# Nanobody substitutions at the surface of a DUF4429 protein

The surface this nanobody covered was a largely hydrophobic patch built from helix, strand and loop, with polar and charged side chains along its rim. It belonged to a bacterial DUF4429 domain-containing protein, and the sequence used may represent one domain of it.

Target sequence: MKDIPVKILKGIGATLEVYKDRIVIKRNLIAKLLEGFRGDKSMPLAKITSVQFQKANPLMSGYLQFSVSGGNESTGGIIDASKDENSILFSSDQNASAEEINSLVKSRI

Starting nanobody: QVQLQESGGGLVQAGGSLRLSCAASGRTSGITHMAWFRQTPGKEREFVAAIKLSSGSTLYADSVKGRLTISRGNAKNTVSLQMNVLKPDDTAVYYCAALVTIGGRLQFYWGQGTQVTVSS

In silico complex, binder last:
């Protein structure tokens, strides 16, 4: 049986795929830009403890950021770019799609 | 806050050249990279080129490699995009972006965009 995502958000430099049991962030551009980031990140929904959602506007990207149990939230350190592995950026024309994903994931945690 | 101002867009014949410029102002000390993206109606913003301000290291989308060149300008936090051998497919709004890391979260700040139109 082929596993297919329930929702997809093709954000800025990365793609978020939501499956019924996990989320996957595929990061090609962001990894190349920031040196040391890895590509894909998979997070089981059962391990996600919260979702932070900020709408985009024309001048500033919005974001979805996922907190995981035993994982790192942002702490303000210099290596904090690695914590963006749990987040995705999007533009203002994608606010509705991002809001749907925020609601979906929040309903499952 | 970071403010970005693009300039240099316009109408050009296929095979022609344009040079786009972008200057960042405001709280610029946290900017690590500057980049160009482009967008046509109904599509997502497409990455074009980026430059790391500290080293000058560059990254290009495959579709523009060899024709478009990003470089740092003479003024601090200024970049340009030299666009050569332009094709109708290069027609788009070009957005300057600045990448800032805040509290472990990447943030893109965007300019208003500048239209580039390439006619055949």
């Amino acid at each position: 049986m082929k596993d297919i995502p329930v929702k997809i958000l093709k954000g800025i430099g990365a793609t978020l795929e939501v499956y019924k049991d996990r989320i996957v962030i595929k990061r090609n551009l962001i990894a190349k830009l920031l040196e040391g980031f890895r590509g894909d990140k998979s997070m089981p929904l059962a391990k996600i403890t919260s979702v932070q959602f900020q709408k985009a506007n024309p001048l500033m990207s919005g974001y979805l950021q996922f907190s995981v149990s035993g994982g790192n939230e942002s702490t303000g350190g210099i290596i904090d770019a690695s914590k963006d592995e749990n987040s995705i950026l999007f533009s203002s024309d994608q606010n509705a799609s991002a809001e749907e994903i925020n609601s979906l994931v929040k309903s499952r945690i | 806050q970071v403010q970005l101002q693009e300039s240099g867009g316009g109408l050009v014949q296929a095979g022609g050249s344009l040079r786009l410029s972008c200057a960042a102002s405001g709280r610029t000390s946290g900017i690590t990279h500057m980049a160009w993206f482009r967008q046509t109606p109904g599509k997502e913003r497409e990455f074009v080129a980026a430059i790391k301000l500290s080293s000058g290291s560059t990254l290009y989308a495959d579709s523009v490699k060899g024709r478009l060149t990003i470089s740092r300008g003479n003024a601090k936090n200024t970049v340009s995009l030299q666009m050569n051998v332009l094709k109708p497919d290069d027609t788009a709004v070009y957005y300057c972006a600045a990448l800032v890391t805040i509290g472990g979260r990447l943030q893109f700040y965007w300019g208003q965009g500048t239209q580039v139109t390439v006619s055949s």

Residues are numbered sequentially along each chain, not by an antibody scheme. All structures and binding effects here were computed, and only experiments could confirm them.

At the start, the binder's CDR3 loop lay across the patch, its Phe108 backbone hydrogen-bonded to the target's Ser61. CDR1 and CDR2 met the helix carrying the target's Leu33, and framework residues covered the target's Ile12 and Leu29. Each variant was compared with the reference, the best design up to that point.

1. Changing histidine 33 to tryptophan in CDR1, with glycine 104 to arginine and leucine 106 to glutamate in CDR3, was predicted to weaken binding greatly. The variant could not be placed reliably on the target. The binder's His33 had hydrogen-bonded to the target's Leu33 backbone, while Leu106 had rested against the target's Ile30, Leu34, Asp84 and Leu89. Glutamate plausibly suited neither those hydrophobic neighbors nor the aspartate's negative charge.

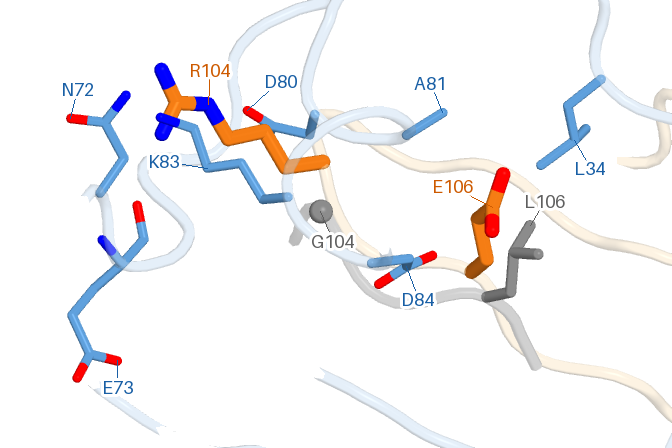
Glutamate 106 and arginine 104, overlaid on the reference pose near the target's Leu34, Lys83 and Asp84, with old side chains gray, new ones orange and target residues blue. Only one of the repeated predictions is pictured each time, with dashes for its possible hydrogen bonds; a bond that most other predictions lack is treated as absent in the text.

2. Glycine 104 to arginine, paired with phenylalanine 108 to tryptophan, was computed to be strongly unfavorable. No dependable pose emerged. The binder's Phe108 had sat among the target's Ile12, Ile30 and Leu89, where a larger ring may not fit, and the arginine may have been repelled by the target's Lys83.

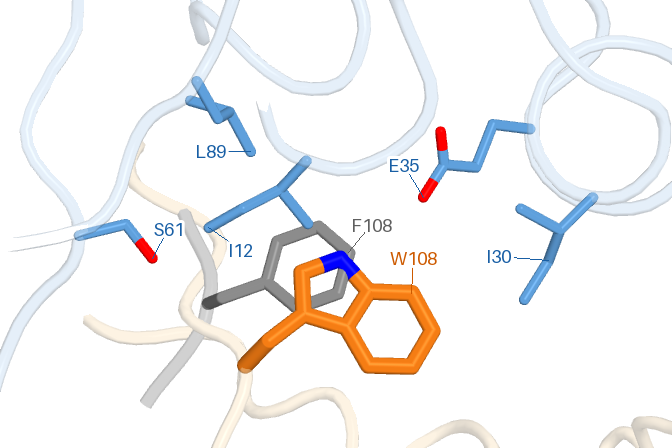
Phenylalanine 108 to tryptophan, with the target's Ile12, Ile30, Ser61 and Leu89.

3. With glycine 104 to tyrosine and leucine 106 to glycine, the modelled interaction got weaker. Its geometry was uncertain. The binder's Gly104 had only grazed the target's Ser74, Lys83 and Asp84, so the pair put bulk at a marginal contact while removing a well-packed side chain.

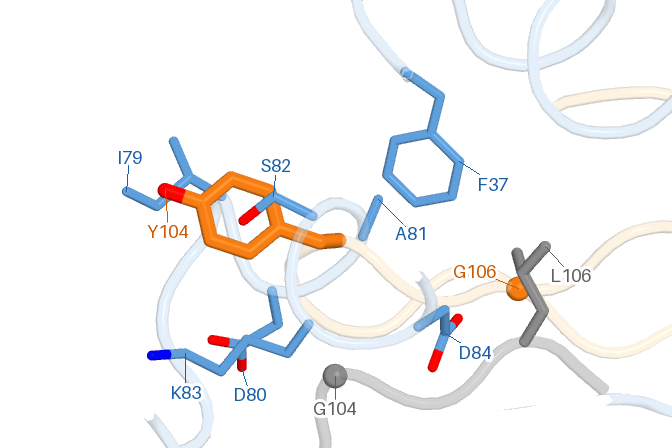
Tyrosine 104 and glycine 106, overlaid on the reference pose near the target's Asp80, Lys83 and Asp84.

4. Replacing glycine 103 with serine and glycine 104 with leucine was expected to hurt considerably. The prediction settled on no trustworthy pose. Both CDR3 glycines had made only glancing contact, near the target's Ser74, so the cause may have been loop shape, since glycine permits backbone angles that other residues resist.

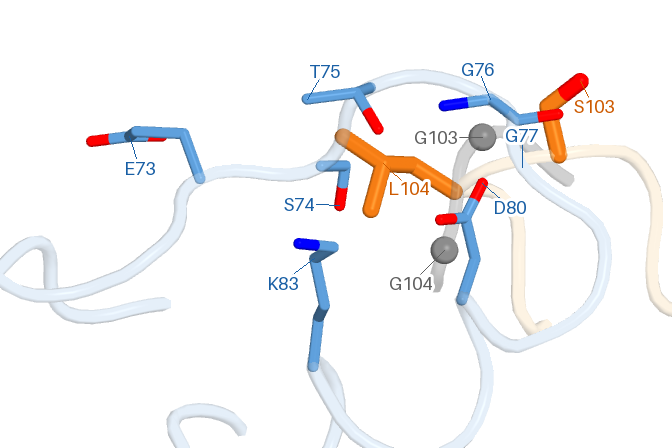
Serine 103 and leucine 104, overlaid on the reference pose near the target's Ser74, Asp80 and Lys83.

5. The combination of glycine 104 to asparagine, glutamine 107 to asparagine and phenylalanine 108 to isoleucine made the modelled interaction much weaker. The binding position became unclear. The binder's Gln107 had hydrogen-bonded to the target's Ser61 backbone, which a shorter amide might not reach, and isoleucine may have filled the phenylalanine's space poorly.

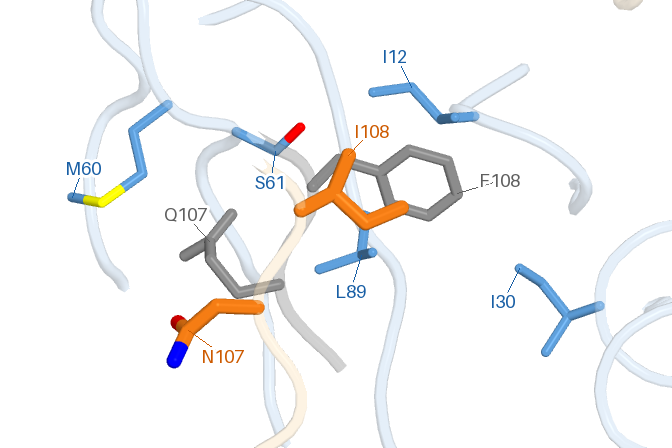
Asparagine 107 and isoleucine 108, overlaid on the reference pose beside the target's Ile12, Met60, Ser61 and Leu89.

6. Glycine 103 to tyrosine and arginine 105 to tyrosine were together predicted to weaken binding sharply. No convincing arrangement was found. The binder's Arg105 had hydrogen-bonded to the target's Gln52 and Gln65 and lain against its Tyr63. Two rigid rings may have been hard to accommodate at this rim.

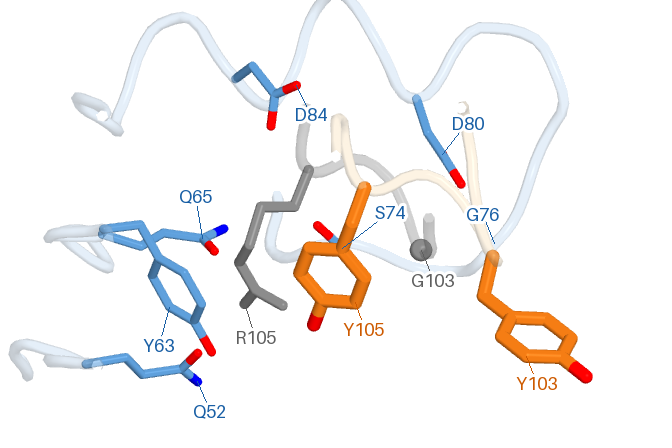
Tyrosines 103 and 105, overlaid on the reference pose near the target's Gln52, Tyr63, Gln65 and Ser74.

7. Three CDR3 substitutions, isoleucine 102 to tyrosine, leucine 106 to asparagine and tyrosine 109 to methionine, were computed to be favorable. Asn106 gave up the leucine's hydrophobic contacts but hydrogen-bonded through its side chain to the target's Asp84, a natural partner for an amide. Met109 kept the contact with the target's Met60, which Tyr102 just brushed. Elsewhere, the binder's Ala50 and Leu99 met the target's Leu33 and Ile30, and Gln107 traded the target's Ser61 for Tyr63. No single substitution could be credited, and all three entered the new reference.

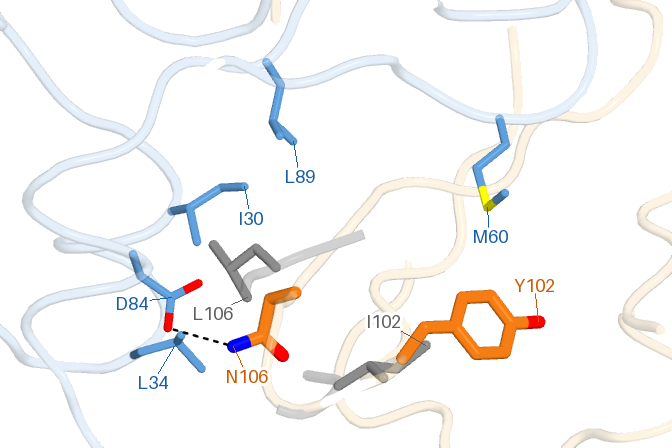
Leucine 106 to asparagine and isoleucine 102 to tyrosine, with the target's Leu34, Met60 and Asp84.

8. Tyrosine 102 to glutamine, with methionine 109 to phenylalanine, was expected to hurt badly. The pose was unreliable. Both binder positions had bordered the target's Met60, but the old contacts explained little, since the starting design had held an aromatic ring at 109.

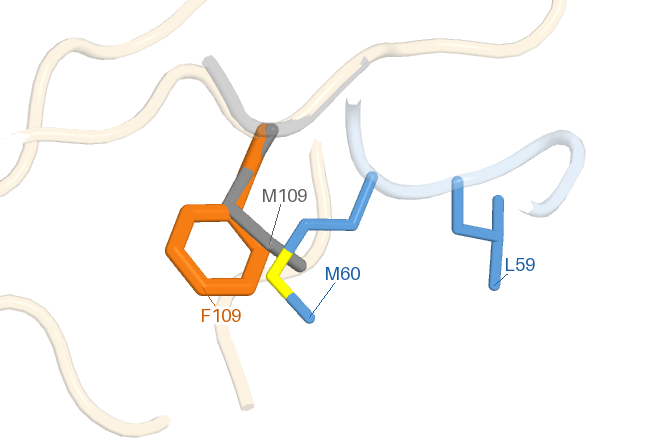
Methionine 109 to phenylalanine, overlaid on the reference pose beside the target's Leu59 and Met60.

9. For leucine 59 to tyrosine in CDR2, glutamine 107 to arginine and phenylalanine 108 to arginine, the computed effect was very unfavorable. The complex lacked a well-defined pose. The binder's Leu59 had touched the target's Lys32 and Leu33. The arginines put charge where the binder had covered the target's Met60, Tyr63, Ile12, Ile30 and Leu89, probably a costly place to bury it.

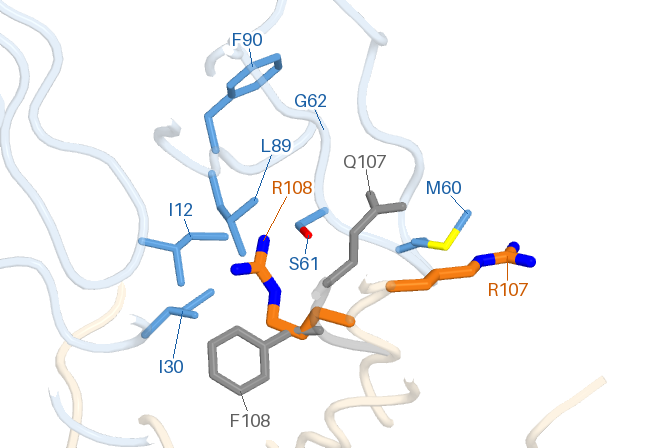
Arginines 107 and 108, overlaid on the reference pose near the target's Ile12, Ile30, Met60 and Leu89.

10. Changing glycine 103 to leucine and glutamine 107 to valine was predicted to strengthen binding. Val107 lay against the target's Met60 and Tyr63 as the glutamine had, and a nonpolar side chain plausibly suited them better. Leu103 only skimmed that tyrosine. The binder's Phe108 and Met109 gained contacts with the target's Leu29 and Leu59, respectively, while Leu99 slipped off the target's Ile30. This variant became the reference.

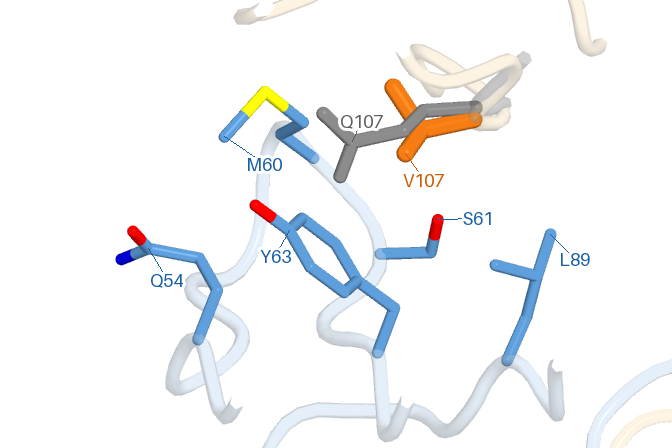
Glutamine 107 to valine, with the target's Met60, Tyr63 and Leu89.

11. The modelled interaction got far weaker with leucine 59 to arginine, asparagine 106 to alanine and phenylalanine 108 to tyrosine. No pose could be trusted. Alanine lacked the amide that had bonded to the target's Asp84, tyrosine brought a hydroxyl to a hydrophobic site, and arginine put a positive charge near the target's Lys32. Any of these could have contributed.

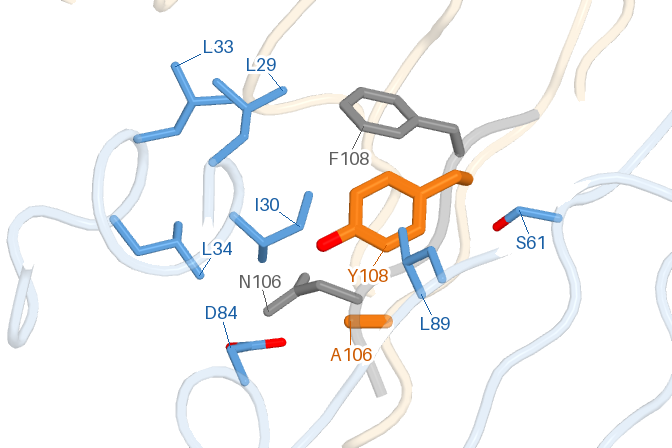
Alanine 106 and tyrosine 108, overlaid on the reference pose near the target's Leu29, Ile30, Asp84 and Leu89.

12. Leucine 99 to alanine, leucine 103 to lysine and arginine 105 to isoleucine were jointly expected to hurt. Ile105 still touched the target's Tyr63 and Gln65, but lost the arginine's hydrogen bond to Gln65 and its contact with Lys83. The binder's Lys103 came near that same lysine, possibly causing repulsion, and Ala99 no longer grazed the target's Ile30.

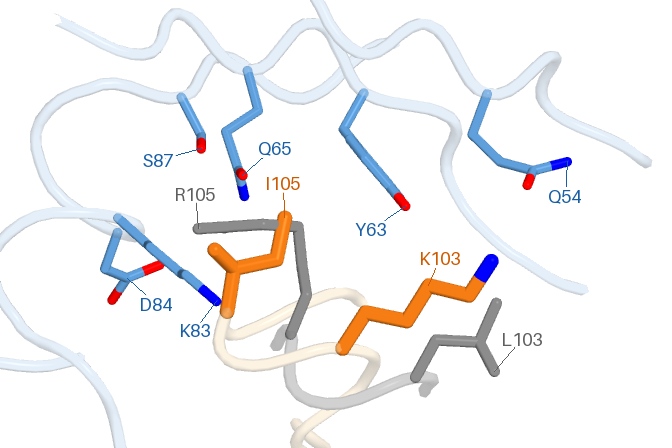
Arginine 105 to isoleucine and leucine 103 to lysine, with the target's Tyr63, Gln65 and Lys83.

13. Alanine 50 to glutamate in CDR2, with valine 107 to leucine, was predicted to weaken binding severely. The variant's placement was left in doubt. The binder's Ala50 had faced the target's Leu33, which offers nothing to a carboxylate, and the longer leucine may have crowded the target's Met60 and Tyr63.

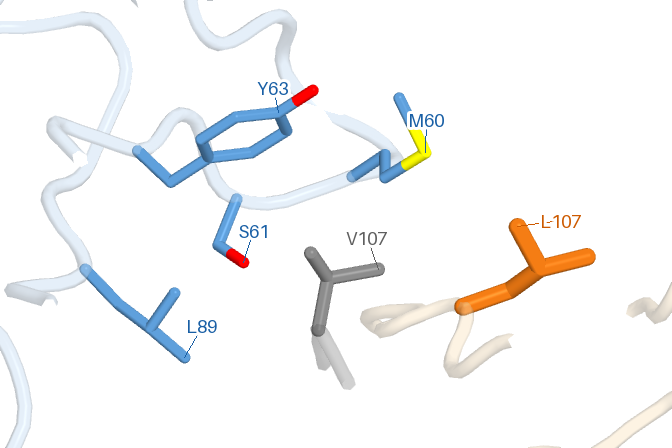
Valine 107 to leucine, overlaid on the reference pose beside the target's Met60 and Tyr63.

14. Tyrosine 102 to arginine and phenylalanine 108 to leucine were computed to be highly unfavorable together. Again the pose was uncertain. The binder's Tyr102 had by now settled against the target's Met60, an unlikely partner for a charge. Leucine kept position 108 hydrophobic but may have underfilled the space among the target's Ile12, Leu29, Ile30 and Leu89.

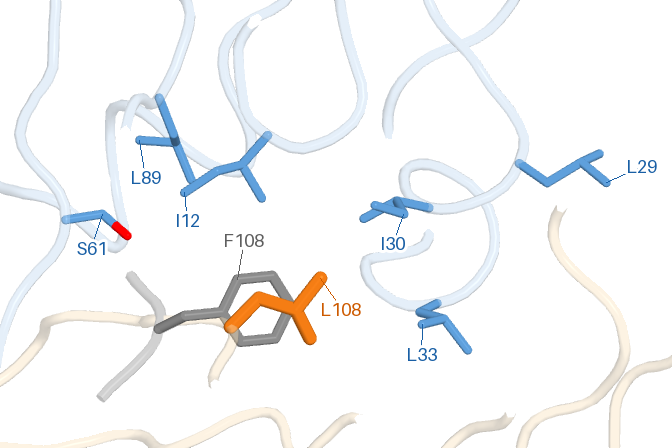
Phenylalanine 108 to leucine, with the target's Ile12, Leu29, Ile30 and Leu89.

15. With two CDR2 substitutions, alanine 50 to valine and leucine 59 to phenylalanine, the modelled interaction got stronger. Val50 stayed on the target's Leu33, while Phe59 kept the target's Lys32 and exchanged Leu33 for Leu29. Larger nonpolar side chains may have covered this helix more fully. The binder's Leu99 closed onto the target's Ile30 and Leu34, and its Arg45 reached the target's Ile12, although its His33 and Phe37 lost their hold on the helix. Both substitutions were carried forward.

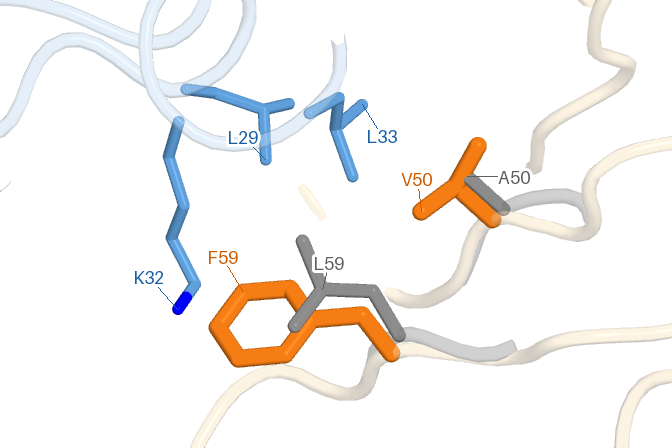
Leucine 59 to phenylalanine and alanine 50 to valine, with the target's Leu29, Lys32 and Leu33.

16. Returning phenylalanine 59 to leucine, alongside leucine 99 to proline and tyrosine 102 to glycine, was expected to hurt a great deal. No clear binding mode remained. Earlier references had tolerated leucine at 59, so suspicion fell more on CDR3, where proline could distort the backbone near the target's Ile30 and glycine removed the ring from the target's Met60.

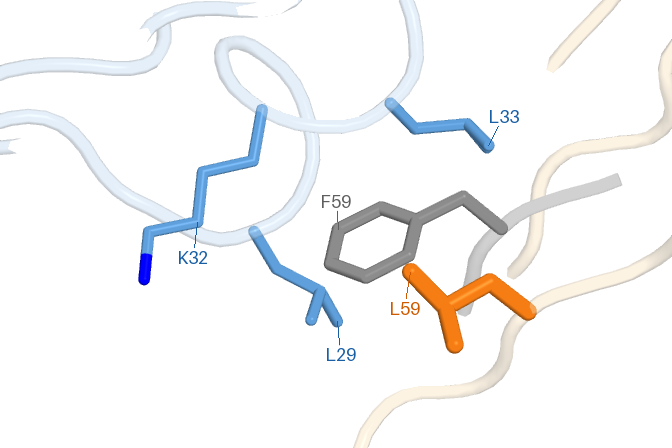
Phenylalanine 59 to leucine, with the target's Leu29, Lys32 and Leu33.

17. Phenylalanine 59 to glutamate, with glycine 104 to glutamine, was predicted to weaken binding substantially. Glu59 lost the target's Leu29 and scarcely reached Lys32, despite their opposite charges. Gln104 gained hydrogen bonds to the target's Lys83 and the backbone of Asp80, but the binder's Arg45 and Leu99 left the target's Ile12 and Ile30. The new polar contacts apparently did not repay the lost packing.

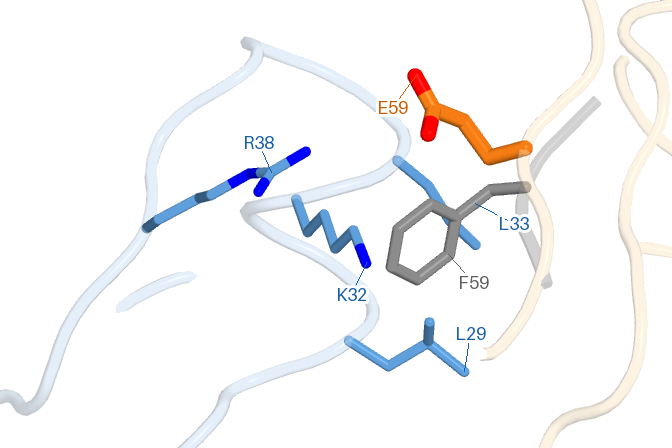
Phenylalanine 59 to glutamate, with the target's Leu29, Lys32, Leu33 and Arg38.

18. Threonine 101 to arginine and arginine 105 to leucine were expected to help. Binder position 101 made no consistent contact before or after. Arg105 had hydrogen-bonded to the target's Gln52, Tyr63 and Gln65, but sat close to the like-charged Lys83. Leu105 instead nestled against the target's Tyr63, Gln65, Lys83, Asp84 and Ser87, and the binder's Asn106 added a backbone hydrogen bond to that aspartate. Charge relief and fit may both have mattered, since isoleucine had made narrower contact in variant 12, with different accompanying substitutions. The pair was kept.

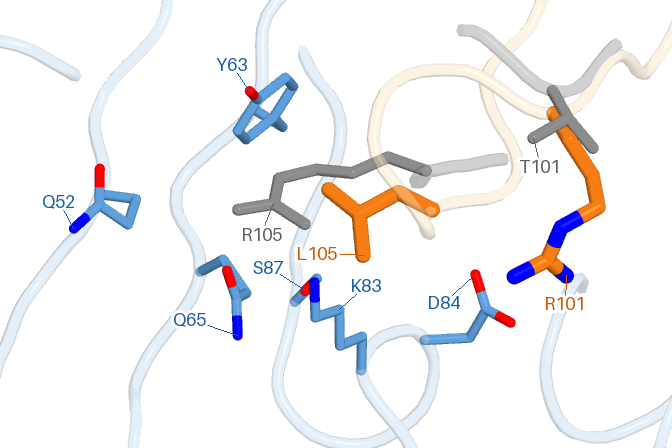
Arginine 105 to leucine and threonine 101 to arginine, with the target's Tyr63, Gln65, Lys83, Asp84 and Ser87.

Variant 18 was the best design overall, combining the substitutions of variants 7, 10, 15 and 18. It was predicted to bind far more strongly than the starting nanobody, with a confidently modelled interface.

Final nanobody: QVQLQESGGGLVQAGGSLRLSCAASGRTSGITHMAWFRQTPGKEREFVAVIKLSSGSTFYADSVKGRLTISRGNAKNTVSLQMNVLKPDDTAVYYCAALVRYLGLNVFMWGQGTQVTVSS

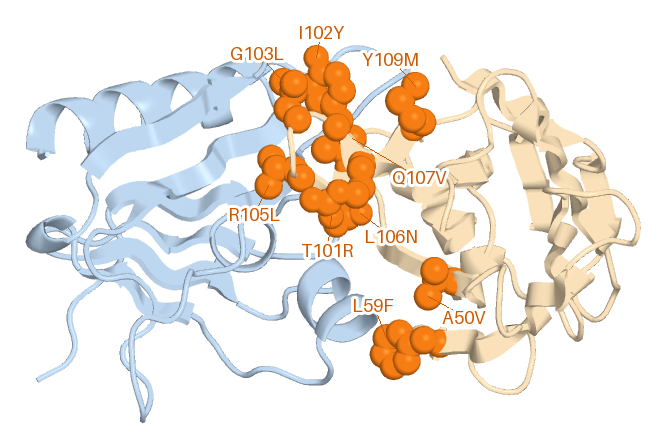
The final complex, with the target pale blue, the binder pale orange and side chains that differ from the start as orange spheres.

Because substitutions always came in groups, the preferences at single positions are inferences. The predictions favored a hydrophobic center, with the binder's Phe108 and framework Trp110 covering the target's Ile12 and pairing their backbones with its Ser61 and Leu59. Around them, the binder's Tyr102, Val107 and Met109 covered the target's Met60. The target's helix favored nonpolar partners too: Val50 for its Leu33, Phe47 and Phe59 for its Leu29, and Leu99 for its Ile30. At the rim, the favored binder residues were a leucine at 105, beside the target's Tyr63 and Lys83, and an asparagine at 106, bonded to the target's Asp84.

The predictions argued against charge at binder positions 50, 59 and 106 to 108, and against extra positive charge near the target's Lys83. Every variant that replaced the binder's Phe108 or Gly104 was computed to be unfavorable, so the predictions favored keeping both.